User: What chemical problem does this site on the thiosulfate sulfurtransferase PspE from Clostridiaceae pose for an antibody Fv?

Target: MGNIRKISGRELRKMLKDRFPPLLIDVRSRRDFRKGHIGGSKNIPIEKFKDTIKKIKPDLNSTIAVYCTCGIKSAEACHILKRMGFKKIYDLGGIDNWHYRLEH

Starting Fv: VH: QVQLVQSGAEVKKPGASVKVSCKVSGYDFTELYTHWVRQAPGKGLEWMGGFFSEEGEAIYAQKFQGRVTMTEDTSTDTAYMELSSLRSEDTAVYYCATMPAKKTEDDYFEPWGRGTLVTVSS VL: QSALTQPPSASGSPGQSVTISCTGTSSDVISFIYVSWYQQHPGKAPKLMIYEDSKRPSGVPDRFSGSKSGNTASLTVSGLQAEDEADYYCSSYDPFFNRWVFGTGTKVTVL

Predicted structure:
């Protein structure tokens, strides 16, 4: 059974209000990221995602939230994280599920 | 307004353990994160760990993993840091500090205790 | 592992400005959020001067200012006064490791 949980933009907003928010990863292209992204996001495009995470070796107990354009790439990223042993994985899906302010 | 009172200085032998307390007053302890920072004589600040989880879980710096335990007692509003298998390089001033767990529109505050000197000598 | 590097020292004459940098160890991967700055006089606990990159707590003079660009944060102390002679530390939260990181520290001397 997976430790991947789908979340709404509302749930993500609550998590981002924590003094120590989750690691929020945008797996879209760098160009899409620069056009508008959720504040606090780190851009790690899906094509580099697995290798980038392996290089960083984040704490497996870190809380990670992922999003993309439409939900396909974020689901792939979450599956990669699950195979690596991460315990707290959240999938926002597409950025359209975020109904709040974006940053550039 | 928010005050942190730490336990007194301690002298320990190598191999012993030390438990430092940090009593918090003037704020709802359950709405605070507490972290521990030490400073060896003449050295910089070194984060040891803290309570960053709402479920009362501590997160420890890798250097101290396996030797440190951080706990909280909400009935007395007191945080504890216990360091085991002490060595001479553990001689330091140990600080507690607190901060609100959630971001608010109010002014941020981050009170620090005055520090607890722990001396480890043979 | 995460680290924040600061110059070991900085100096200025009274009335001048000094700027202290705080740089993460990897510019392509690690993103520090909410940089804080602390002032520490000898024998005293650190005092928070800046939080969330550029905000000042109540009671901190506006001659202390913080900024962040990319993987580098800066503390600027303008109108330098004798009491500003102290050690200064940056810190930041690293969400990759669920931990708080302190910089290496900068001793500021007022000439």

Expert: The site is mostly loops, with charged side chains beside hydrophobic ones, so a binder must cover greasy patches without stranding charges. Structures and binding effects here are all computed, not measured. Numbering is sequential along each chain. Binder residues are marked heavy or light, and unmarked residues are the target's. Each round modifies the baseline, the best design so far.

User: The opening round combines heavy E55D, heavy Y108D and light N98R. Heavy E55 has no lasting contact, heavy Y108 lies against R19, and light N98 grazes N61 and S62. With only these differences, would binding stay the same?

Expert: No, it is predicted to increase, and all three enter the baseline. Heavy D108 forms a salt bridge with R19, and light R98 forms one with D59 while resting against N61 and S62. Heavy D55 stays free. Charge pairing probably outweighs the hydrogen bonds lost elsewhere to D18 and R19, though no substitution is isolated.

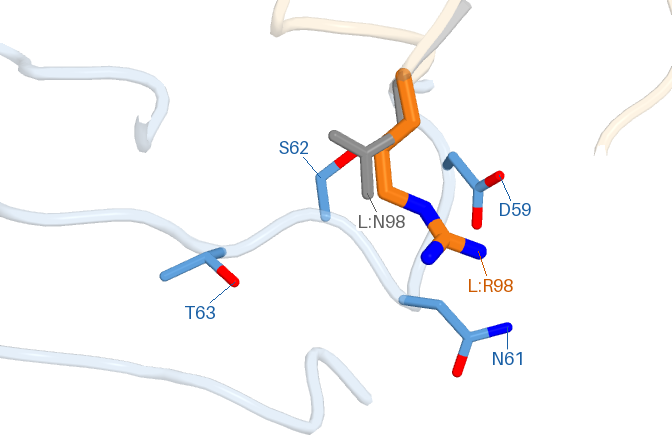
Light N98R beside D59, N61, S62 and T63, with the old side chain gray, the new one orange and target residues blue. Dashes in these pictures mark polar contacts in a single prediction; the description keeps to bonds found in a majority of the models.

User: Heavy F52 touches F20, and light F97 touches P58. Do heavy F52Y and light F97L strengthen or weaken binding?

Expert: They are predicted to weaken it greatly. Heavy Y52 keeps F20, but light L97 loses P58. An aromatic face suits a proline ring, and leucine may be a poor replacement.

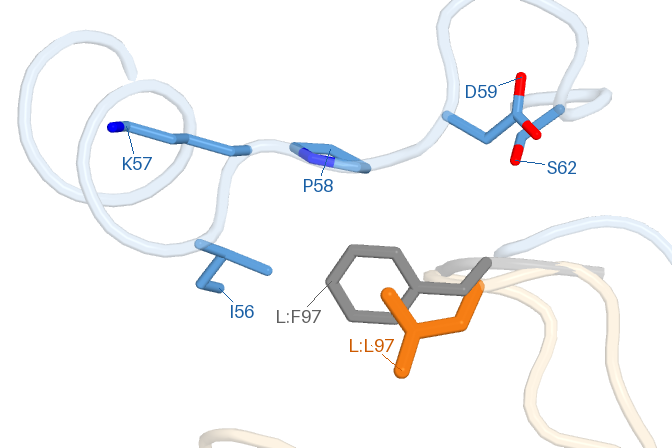
Light F97L near I56, P58 and D59.

User: Light P95 meets L23 and hydrogen-bonds through its backbone to S62, while light R98 pairs with D59. Do light P95I and R98H improve binding?

Expert: No, predicted binding is worse. The Fv repositions, light I95 keeps L23 without the hydrogen bond, and light H98 loses the salt bridge. Histidine is shorter and mostly neutral, and removing proline may also loosen the loop.

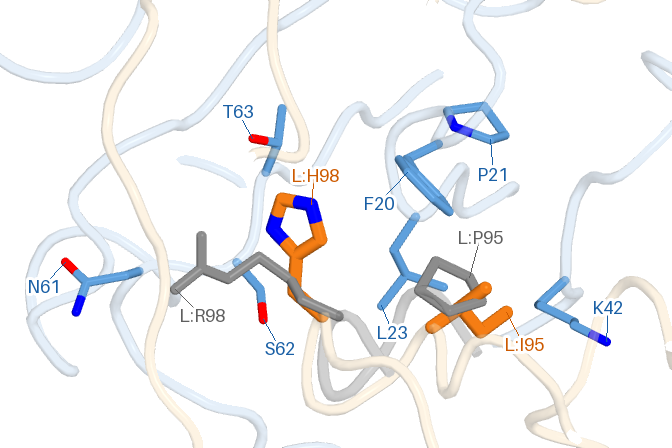
Light R98H and P95I near L23, N61 and S62.

User: Next come heavy F52S, light S31Q and light P95K, whose old residues touch F20, brush K42, and meet L23 and S62, respectively. Would skipping this variant mean missing a better binder?

Expert: No, predicted binding falls sharply. The complex cannot be modelled reliably, so new contacts are unknown. Putting polar side chains against hydrophobic F20 and L23 is a plausible cause, but only a guess.

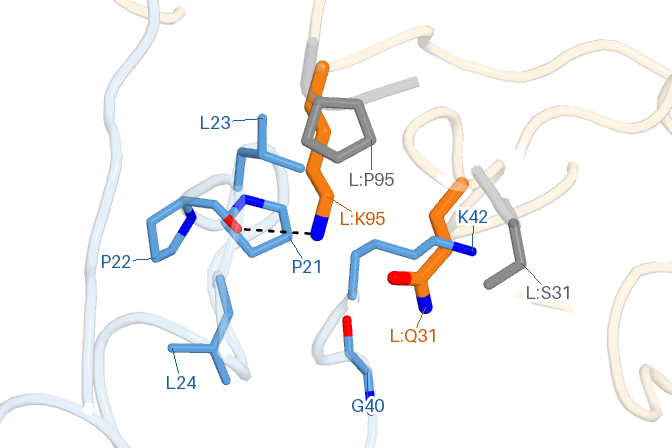
Light P95K and S31Q near P22, L23 and K42.

User: Heavy I59 has no stable partner, light V29 touches I56, and light F97 covers P58. Can I order heavy I59Q, light V29K and light F97I without losing binding?

Expert: No, expect a large drop. Heavy Q59 reaches D59, but light K29 leaves I56 and light I97 only skims D59 and S62. Uncovering I56 and P58 may be the cost, along with light F96's lost backbone bond to D59.

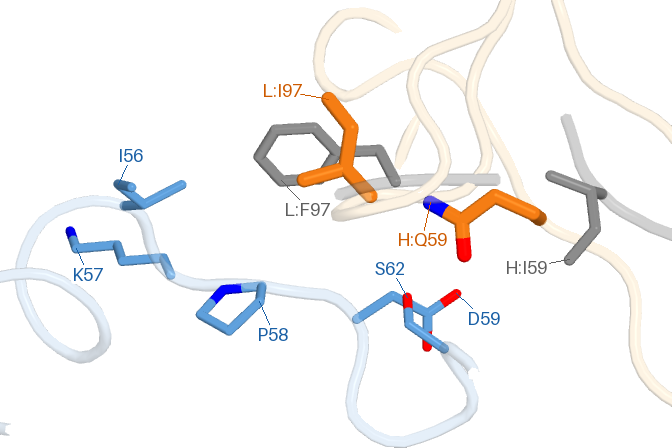
Light F97I and heavy I59Q near I56, P58 and D59.

User: How do heavy H35L, heavy E57Q and light F97S alter recognition? Of the old residues, only light F97 holds a contact, with P58.

Expert: Modelled recognition worsens greatly, and the Fv sits differently. Both heavy positions remain unengaged, while light S97 merely brushes D59. Serine seems too small and polar to cover P58, although burying leucine at heavy 35 could matter too.

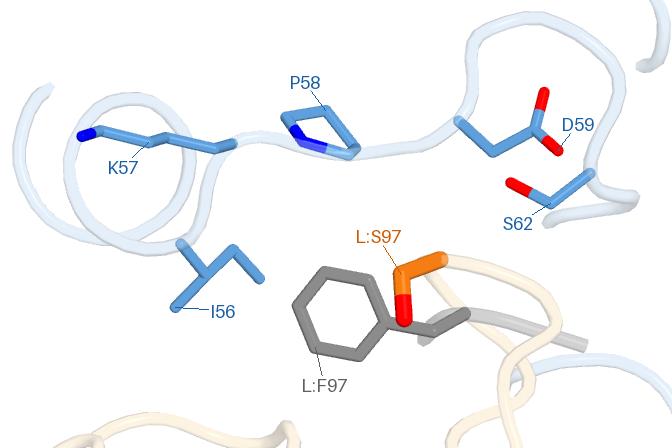
Light F97S near I56, P58 and D59.

User: Heavy F52 touches F20, heavy D108 pairs with R19, and light Y93 spans F20 and P21. Would binding stay the same with heavy F52L, heavy D108L and light Y93F?

Expert: No, it is predicted to decrease. The binder shifts, with heavy L52 and light F93 touching F20 but light F93 leaving P21. Heavy L108 rests against R19 without balancing its charge, a likely contributor.

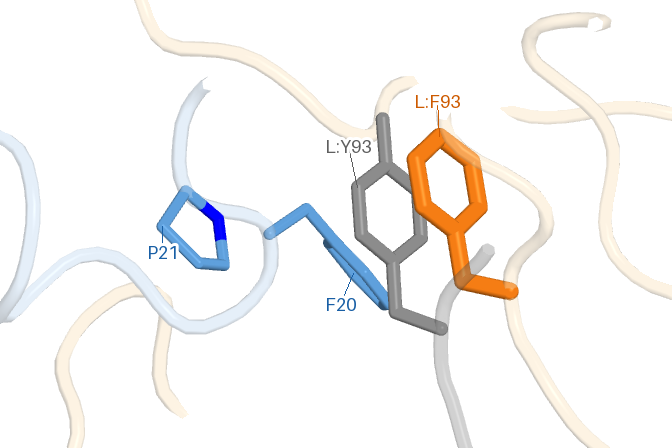
Light Y93F beside F20 and P21.

User: Heavy E105 forms a salt bridge with K17, and light F97 sits on P58. Do heavy E105I and light F97M strengthen or weaken binding?

Expert: The prediction is much weaker binding. Heavy I105 loses K17, and light M97 only grazes the stretch from I56 to D59. Either the missing charge or a flexible chain replacing a flat ring could be responsible.

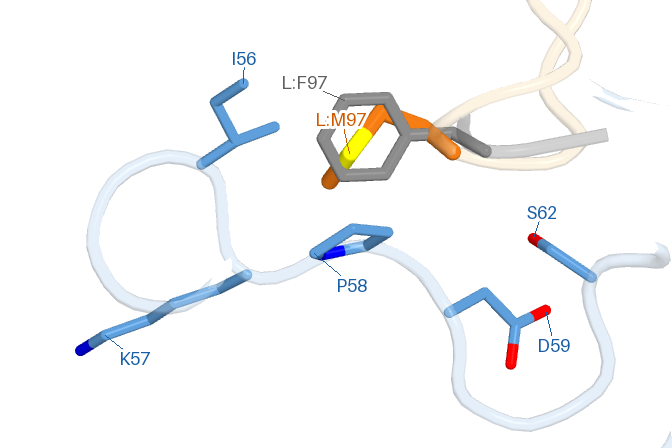
Light F97M near I56, K57, P58 and D59.

User: Heavy M99 lies along R19. Does heavy M99T help when combined with light F97L at the P58 contact?

Expert: No, computed binding is far worse. Heavy T99 keeps R19 and adds a hydrogen bond to it, but light L97 again loses P58. Every replacement of light F97 accompanies a large decline, which implicates its ring, although it never changes alone.

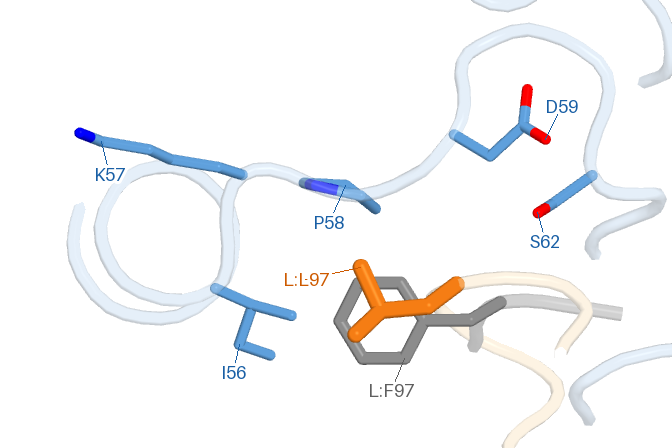
Light F97L near K57, P58 and D59.

User: What about light Y93F alone, where tyrosine touches F20 and P21? Would leaving it out mean missing a better binder?

Expert: No, predicted binding is about the same, so the baseline keeps tyrosine. Phenylalanine retains F20 and P21, suggesting the hydroxyl is dispensable. The earlier decline involving light Y93F therefore probably owes more to heavy F52L or D108L.

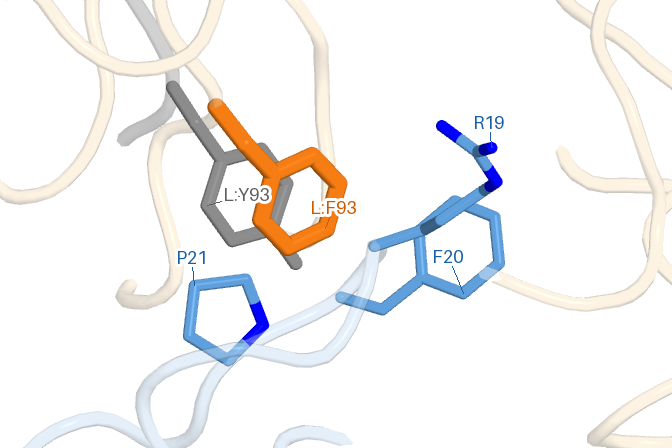
Light Y93F beside R19, F20 and P21.

User: Light F96 touches L23, K42, I56 and P58, and its backbone hydrogen-bonds to D59 and S62. Can I order light F96T without losing binding?

Expert: Yes, binding is predicted to improve, and light T96 joins the baseline. It gives up K42 and I56 but keeps L23, P58 and the backbone bonds, while light P95 gains P22. A smaller side chain may let the loop settle better, though the contacts alone don't explain the gain.

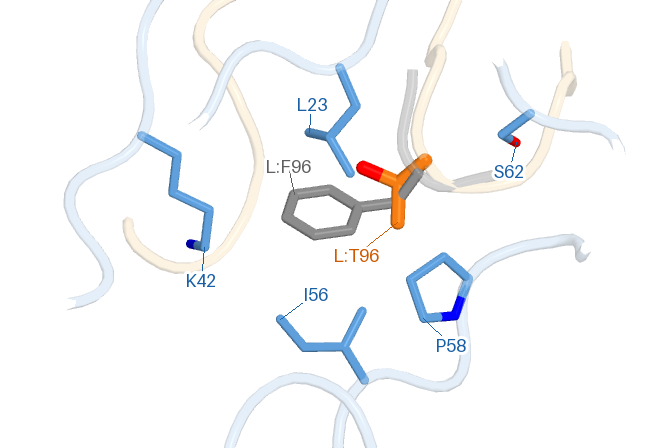
Light F96T among L23, K42, I56, P58 and S62.

User: Heavy A101 brushes R19 and F20, and light Y34 leans on K17. How do heavy A101Y and light Y34R alter recognition?

Expert: Modelled recognition improves, and both carry forward. Heavy Y101 settles against F20. Light R34 keeps K17 and hydrogen-bonds to the backbone of L16 and K17, where a helix ends and exposed carbonyls would suit arginine. Heavy E54 also gains a salt bridge with K88. Either substitution could supply the benefit.

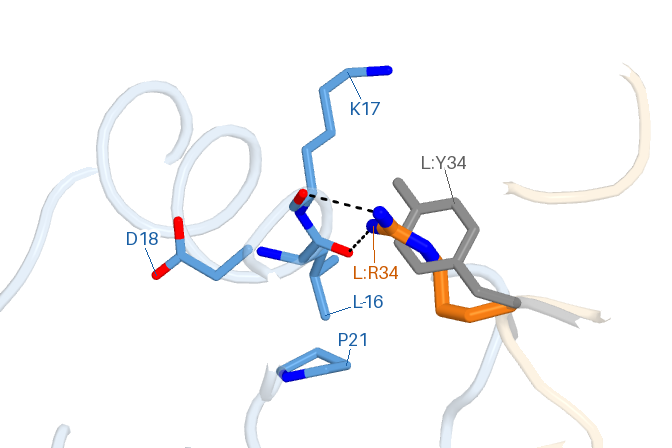
Light Y34R near L16, K17, D18 and P21.

User: Heavy M99 touches R19, and light R98 engages D59, N61 and S62. Would binding stay the same with heavy M99L and light R98N?

Expert: No, it is expected to decrease. Heavy L99 keeps R19, and light N98 touches D59 and S62 without a salt bridge. That lost pairing is a likely cause, though heavy E54 also loses K88.

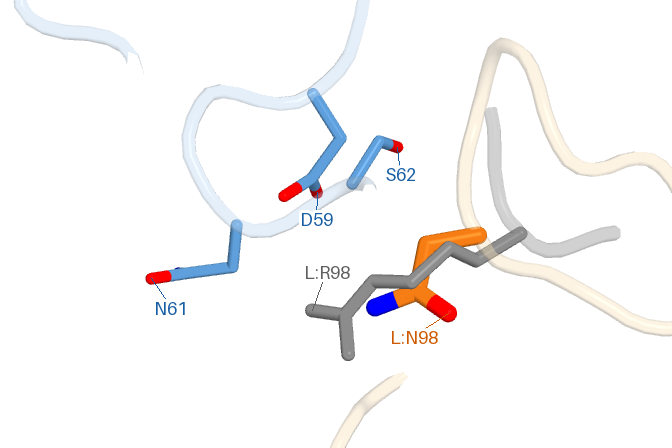
Light R98N beside D59, N61 and S62.

User: Heavy D55 touches N61, light R34 bonds to L16 and K17, and light P95 meets P22, L23 and S62. Do heavy D55H, light R34W and light P95Y strengthen or weaken binding?

Expert: They are predicted to weaken it greatly. Heavy H55 disengages, light W34 trades its hydrogen bonds for contact with P21 and G40, and light Y95 loses P22 while adding a backbone bond to D59. The Fv moves, perhaps to accommodate the bulky rings.

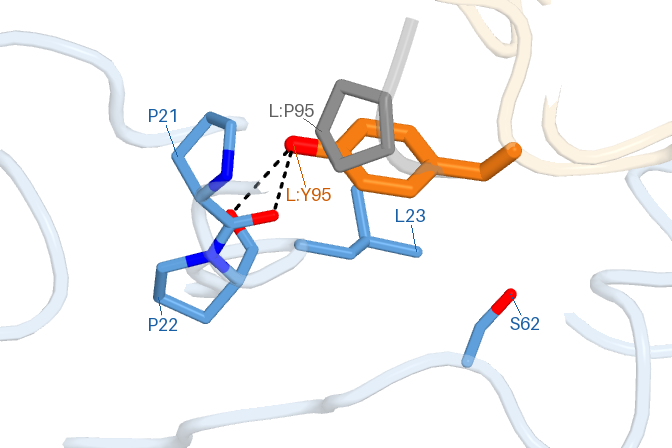
Light P95Y near P21, P22, L23 and S62.

User: Light E52 only grazes K17, while light R98 pairs with D59. Do light E52Q and R98T improve binding?

Expert: No, predicted binding is worse. Light Q52 hydrogen-bonds to the K17 backbone and light T98 to S62, but the D59 salt bridge disappears. Despite new pairings elsewhere, threonine fares like histidine and asparagine, suggesting this position needs a long, positive side chain.

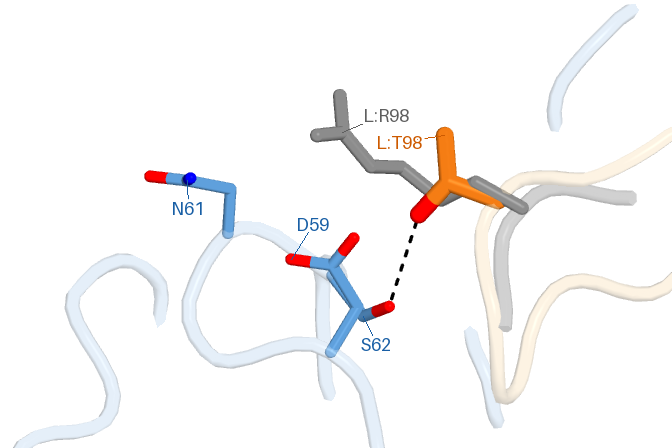
Light R98T beside D59, N61 and S62.

User: Which design is best overall, and what does this target want?

Expert: The best carries heavy E55D, A101Y and Y108D with light Y34R, F96T and N98R. It is predicted to bind far better than the start, with a confidently modelled interface.

Final Fv: VH: QVQLVQSGAEVKKPGASVKVSCKVSGYDFTELYTHWVRQAPGKGLEWMGGFFSEDGEAIYAQKFQGRVTMTEDTSTDTAYMELSSLRSEDTAVYYCATMPYKKTEDDDFEPWGRGTLVTVSS VL: QSALTQPPSASGSPGQSVTISCTGTSSDVISFIRVSWYQQHPGKAPKLMIYEDSKRPSGVPDRFSGSKSGNTASLTVSGLQAEDEADYYCSSYDPTFRRWVFGTGTKVTVL

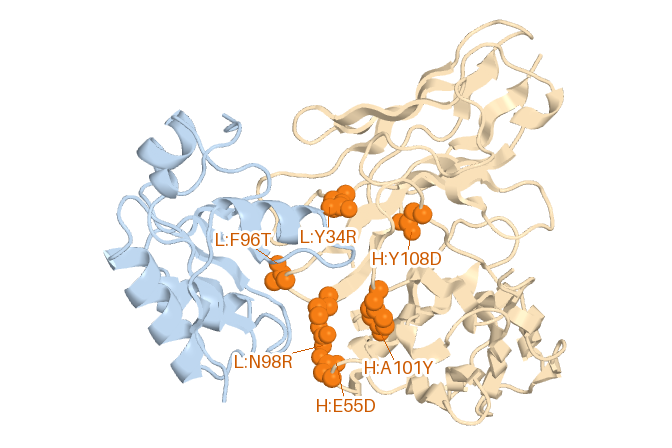
The whole final complex, with the target pale blue, the binder pale orange and side chains differing from the start as orange spheres.

The predictions favor aromatic rings around F20 and P21: phenylalanine at heavy 52, tyrosine at heavy 101, and either at light 93. They favor aspartate at heavy 108 for R19, arginine at light 98 for D59, and arginine at light 34 for the L16 and K17 backbone. Against the patch from P22 and L23 to I56 and P58, they favor proline at light 95, compact threonine at light 96 and phenylalanine at light 97.

They argue against removing the light 97 ring, replacing the light 95 proline, or neutralizing the partners of R19 and D59. Only light F96T and Y93F are assessed alone, so the other preferences remain inferences from combined substitutions.